Student: How can a helical binder grip a site where acidic and basic side chains sit among aromatic rings? The target is D-aminoacyl-tRNA deacylase from Candidatus Altarchaeales.

Target: MSERVVLFYDKDLAGRNIVKILKTENIGAKIIESEDEILYTKSLGIKADICVVASRHKSESGTPVLTTHSPGNFGRADFGGNDRELSMAPALYLREALIYLKDEKEKKGLPYEVCFEATHHGPTSFESPIMFVEVGGSEREWKDINACKAVAESISKLMRSEPEKMPVAIGFGGGHYCRKFSQIEEYAIGHICPKYNLHNLDASMIEQMISKTIPTPEIALVEKKGMGKEKQRVLKLLEKTELEVIRV

Starting binder: QIEEIVRNIVGGDPDDVREMIRLYGKALGRDDDDIMSLIFSVLDVISDDDDDDEDAERRAEEILKKFVEELR

Tutor: Burying a charge costs it its water, so shape and charge must be matched together. All structures and outcomes here come from computer models, not measurements. Each round is compared with the parent, the best design so far.

Student: Take R22V+D32P+S41A. Binder R22 forms a salt bridge with target D78, D32 hydrogen-bonds to target Y40, and S41 lies against target E60.

Tutor: The calculation sees essentially no difference, so the parent stays. V22, P32 and A41 rest on target D78, F79 and E60, respectively. The lost salt bridge and hydrogen bond may be worth little, being links that water could replace.

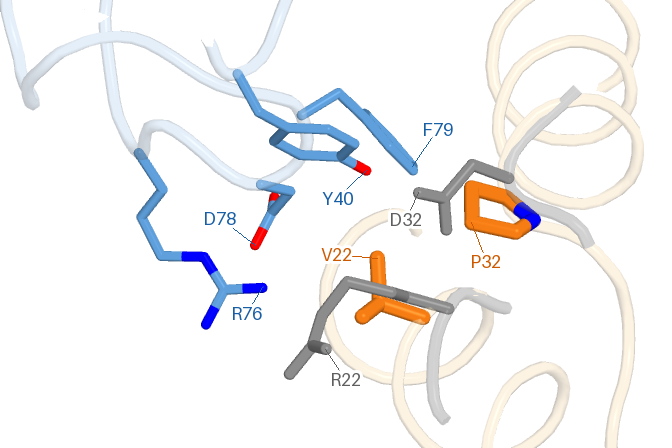
D32P and R22V near target Y40, R76, D78 and F79, with old side chains gray, new ones orange and target residues blue. The close-ups each come from a single predicted structure, whose polar contacts are dashed; only those that persist from model to model count as bonds in the text.

Student: What about M36N+I39N+I63Y? Binder M36 touches target F79 and H121, I39 also meets F79, and I63 meets target E60.

Tutor: That is strongly disfavored by the calculation, and no reliable bound arrangement emerges. Two polar amides probably make poor cover for the F79 ring, though I63Y could contribute.

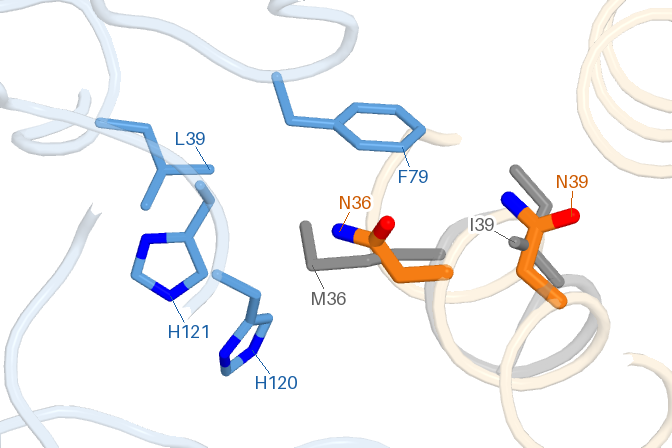
M36N and I39N near target F79, H120 and H121.

Student: In R18H+E19G+D34I, all three old residues make salt bridges, to target D78, R76 and K58 respectively.

Tutor: The set is predicted to destabilize the complex greatly. H18 hydrogen-bonds to D78, G19 hardly reaches R76, and I34 leans on K58. Losing three ion pairs together may be costly, and glycine can loosen a helix.

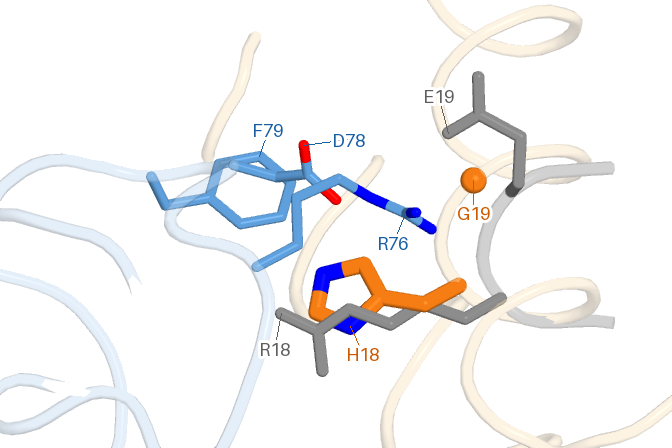
R18H and E19G near target R76, D78 and F79.

Student: And E19L+L43Y+D48T? Binder E19 pairs with target R76, L43 sits on target Y196, and D48 grazes target K195.

Tutor: Predicted stability is about level, and the parent stands. L19 makes no lasting contact, Y43 stays on Y196, and T48 gains a backbone hydrogen bond with K195. The E19 salt bridge looks dispensable, unless the other edits compensate.

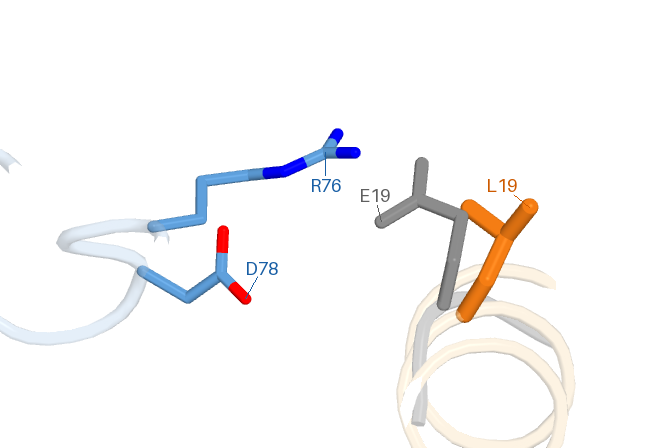
E19L near target R76 and D78.

Student: Consider I35M+F40L+D49I. Binder I35 touches target F79, F40 lies against target H120, H176 and Y196, and D49 pairs with target K195.

Tutor: The calculation disfavors it. M35 keeps F79, L40 reaches only the histidines, and I49 disengages while binder D48 takes over K195. Leucine may fit those histidines less well than a flat ring, but no edit is isolated.

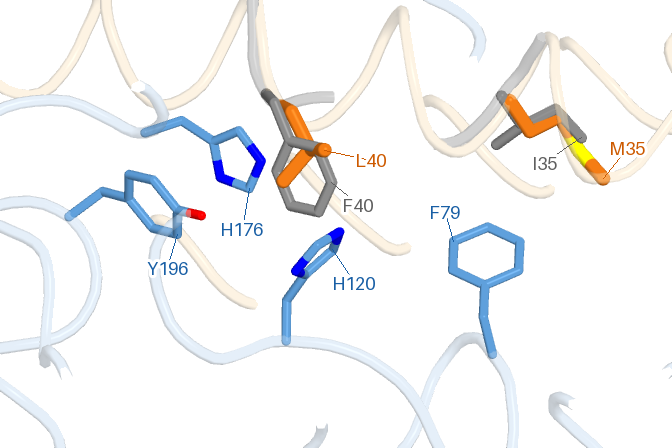
F40L and I35M near target F79, H120, H176 and Y196.

Student: How does D33Y+D34T+S41A fare? Binder D33 and D34 form salt bridges with target R56 and K58, and S41 touches target E60.

Tutor: It is predicted to stabilize the complex and becomes the parent. Y33 spreads over target L39, R56 and K58, T34 just brushes K58, and A41 stays on E60. Binder K66 also gains a salt bridge to E60. Arginine and lysine have long hydrocarbon stems, so a ring lying across them may outweigh the lost ion pairs.

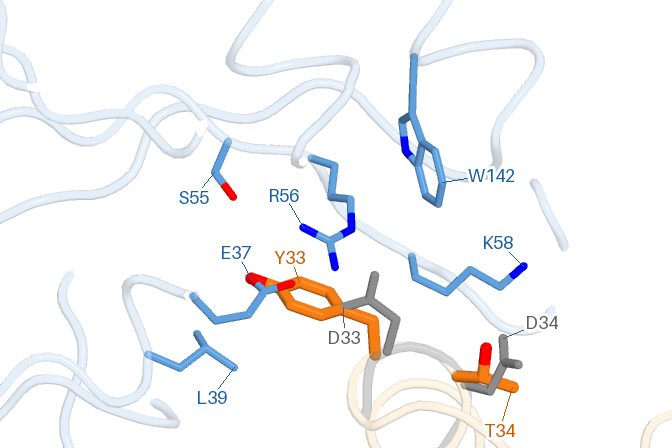
D33Y and D34T near target L39, R56 and K58.

Student: Now D32P+S37A+S47V. Binder D32 hydrogen-bonds to target Y40, S37 touches target K58 and S59, and S47 meets target K195 and Y196.

Tutor: This combination is disfavored by the calculation. P32 loses the hydrogen bond, while A37 and V47 keep their neighbors. D32P was in a neutral set earlier, so the contacts offer no clear explanation. Valine's branching may suit the helix end poorly.

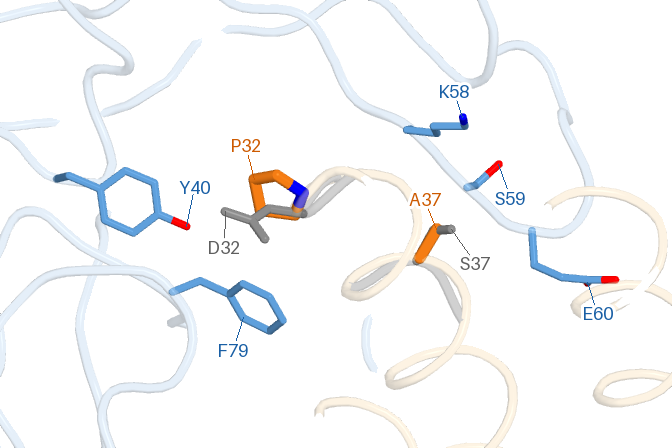
S37A and D32P near target Y40, K58, S59 and F79.

Student: What of D32Y+S47Y+D49E? Binder D32 meets target Y40 and F79, S47 has a backbone hydrogen bond with target K195, and D49 pairs with that lysine.

Tutor: A large destabilization is predicted. Y32 adds contacts with target E37 and L39, and Y47 keeps the backbone bond, but E49 loses its salt bridge, as does binder K66 with target E60. The bulky rings may shift the helix, so extra contact need not mean a better fit.

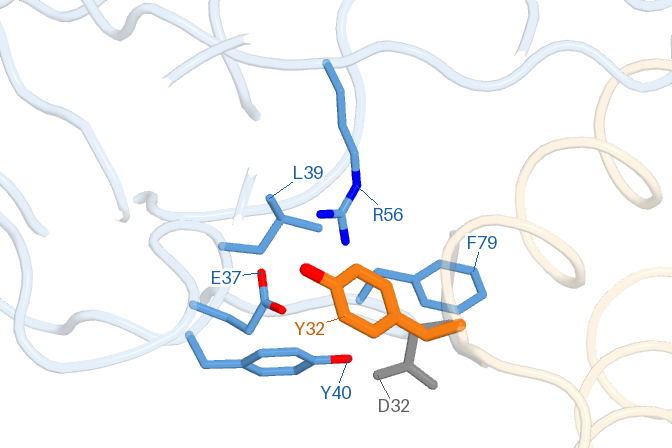
D32Y near target E37, L39, Y40 and F79.

Student: Suppose R18I+E19H+R22Q. Both binder arginines pair with target D78, and E19 rests on target R76.

Tutor: The calculation disfavors the change. I18 scarcely reaches D78, H19 hydrogen-bonds to R76, and Q22 to the D78 backbone. Neutral hydrogen bonds may not make up for removing both positive charges from around that aspartate.

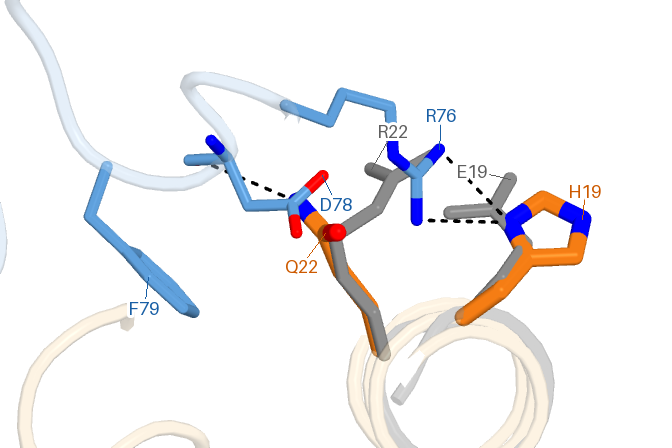
R22Q and E19H near target R76, D78 and F79.

Student: How about R18E+D32N+F40P? Binder R18 pairs with target D78, D32 bonds to target Y40, and F40 contacts target H120, H176 and Y196.

Tutor: It is heavily disfavored, with no dependable placement of the binder. Proline would remove a ring and disrupt the middle of the helix, while E18 would face a like charge. Either could be enough.

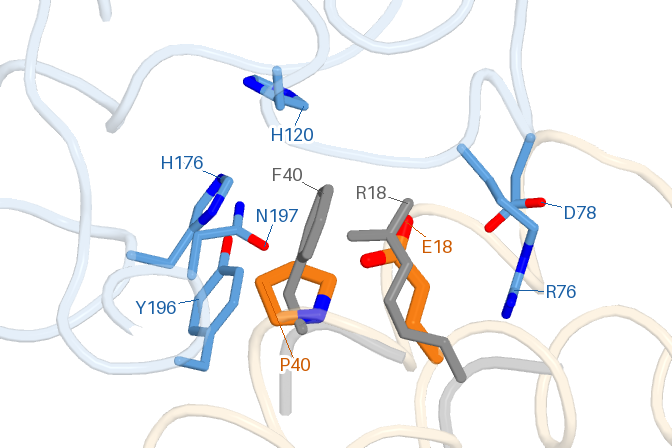
F40P and R18E, overlaid on the parent's pose, near target R76, D78, H120, H176 and Y196.

Student: Then E19D+D44Y+S47K. Binder E19 touches target R76, D44 fits against target G175 and hydrogen-bonds to the H176 backbone, and S47 meets target K195.

Tutor: These edits are predicted to destabilize the complex severely, and the binding geometry is again uncertain. Tyrosine may be too large so near the target backbone, and K47 would put a positive charge beside K195.

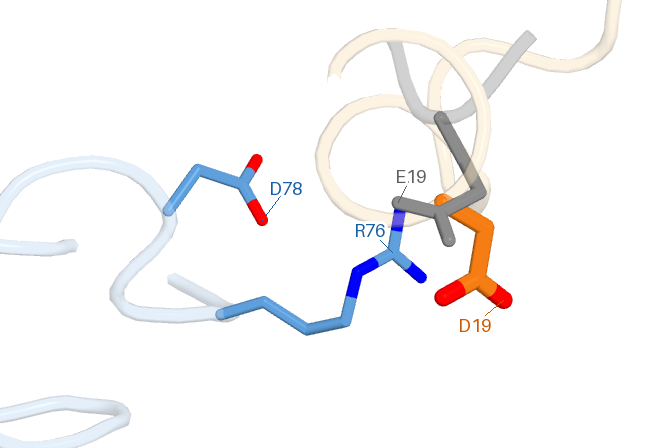
E19D, overlaid on the parent's pose, near target R76 and D78.

Student: What happens with E19D+A41F+S47A? Binder E19 lies on target R76, A41 on E60, and S47 on K195 and Y196.

Tutor: The complex is predicted to be destabilized. D19 forms a salt bridge with R76, and F41 and A47 keep their partners, but binder D15 loses its bonds to target R76 and H199. Perhaps the shorter acid or the added bulk nudges the binder out of place.

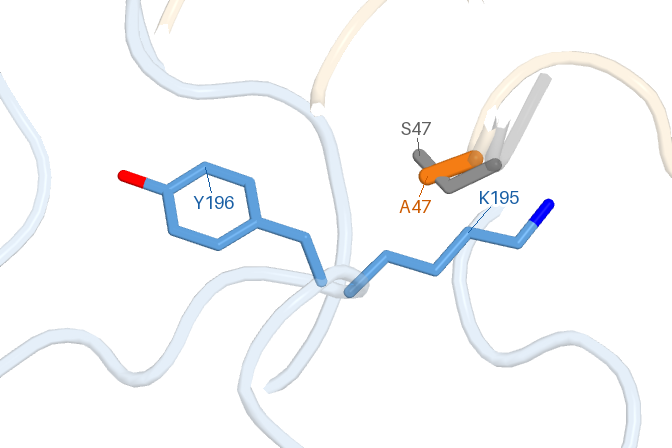
S47A near target K195 and Y196.

Student: Take E19Q+R22E+F40D. Binder E19 contacts target R76, R22 pairs with D78, and F40 meets target H120, H176 and Y196.

Tutor: The calculation strongly disfavors it. Q19 stays on R76, and E22 pairs with R76 but sits near the like-charged D78. D40 touches only H176, so a small charged group probably fills this aromatic niche poorly.

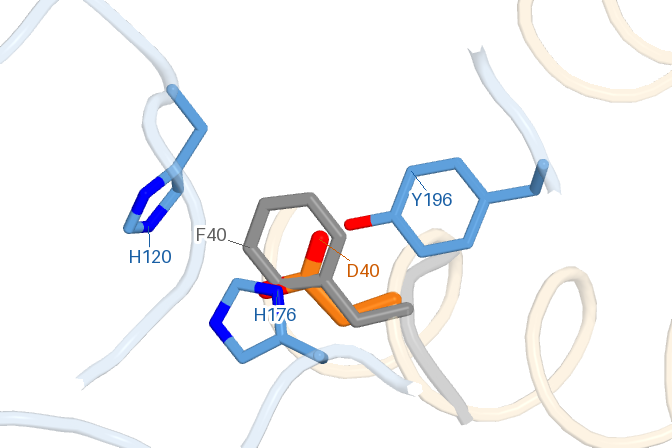
F40D near target H120, H176 and Y196.

Student: And S37A+L38Y+F40H? Binder S37 touches target K58 and S59, L38 has no consistent partner, and F40 lies among target H120, H176 and Y196.

Tutor: This one is favored by the calculation and becomes the parent. A37 keeps its contacts, Y38 reaches target E60, and H40 holds both histidines without Y196. Leucine lost Y196 too, so keeping a flat ring may be what matters. The gain could equally come from Y38's added surface or alanine's liking for helices.

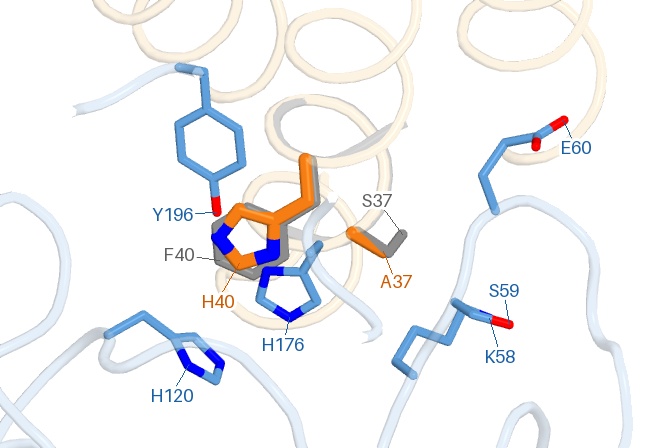
F40H and S37A near target K58, S59, H120 and H176.

Student: Consider E19R+R22V+D55Q. Binder E19 pairs with target R76, R22 with target D78, and D55 has no regular contact.

Tutor: The calculation is indifferent, so the parent is kept. R19 lies against R76 despite their like charges, V22 touches D78, and Q55 stays unengaged. As in both earlier neutral rounds, binder R18 remains, and it may be partner enough for this charged loop.

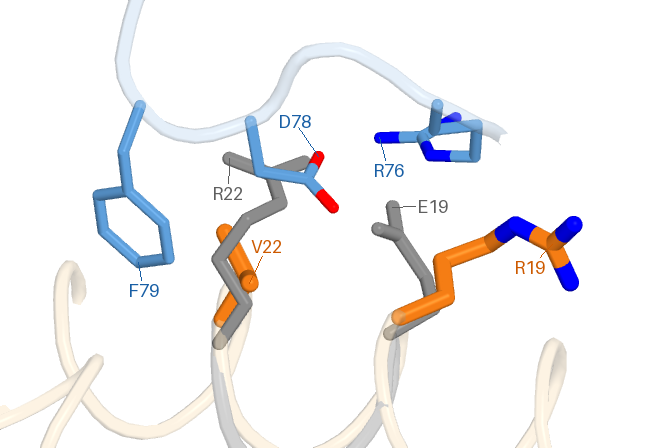
E19R and R22V near target R76, D78 and F79.

Student: What about D13E+M36F+Y38M? Binder D13 skims target H199, M36 touches target F79 and H121, and Y38 rests on target E60.

Tutor: Here the prediction is a sharp destabilization. E13 skims target K229, M38 stays on E60, and F36 keeps F79 but loses H121. Binder K66 also loses its bond to the E60 backbone. Flexible methionine may reach where a rigid ring cannot, though losing Y38 could matter too.

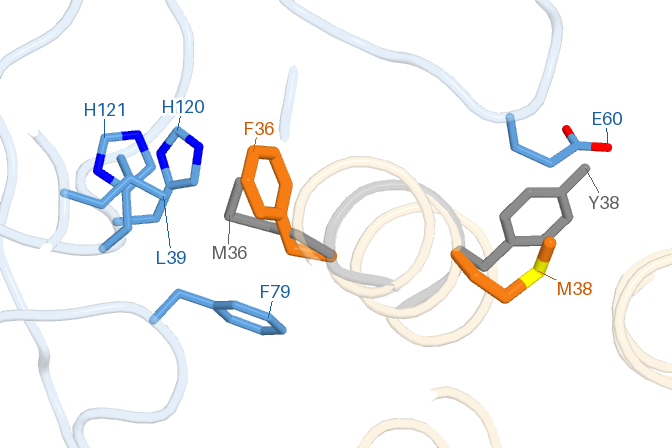
M36F and Y38M near target E60, F79 and H121.

Student: Which design comes out best overall?

Tutor: The one carrying D33Y+D34T+S41A and S37A+L38Y+F40H. The calculation favors it over the start, and its interface is modelled with confidence.

Final binder: QIEEIVRNIVGGDPDDVREMIRLYGKALGRDDYTIMAYIHAVLDVISDDDDDDEDAERRAEEILKKFVEELR

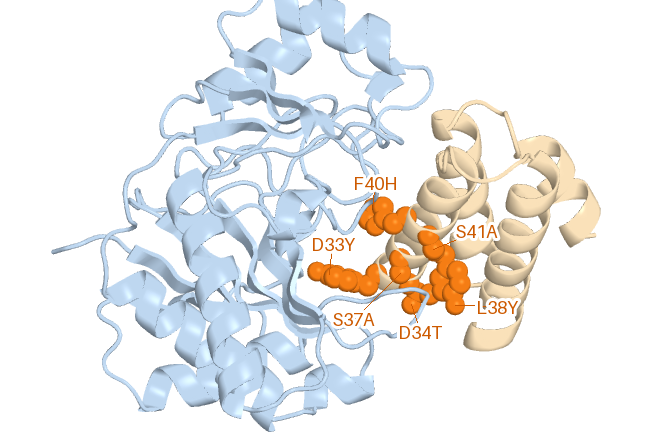
The final complex, with the target pale blue, the binder pale orange and side chains that differ from the start as orange spheres.

Student: So what does this target want from a binder?

Tutor: The edits came in groups, so each preference is an inference. The predictions favor an interface carried by the binder's third helix, with hydrophobic I35, M36 and I39 around target F79 and L43 on target Y196. They favor tyrosine at 33 across target L39, R56 and K58, tyrosine at 38 on target E60, and a flat ring at 40, such as histidine, against target H120 and H176. Small residues suit binder positions 37, 41 and 47.

Among charges, they favor keeping binder R18 for target D78, D44 for the H176 backbone, and D49 for K195, while binder positions 19 and 22 tolerate some variety. They argue against polar amides facing target F79, a rigid ring at binder position 36, proline or an acid at 40, bulk at 44 or 47, and acids facing target D78.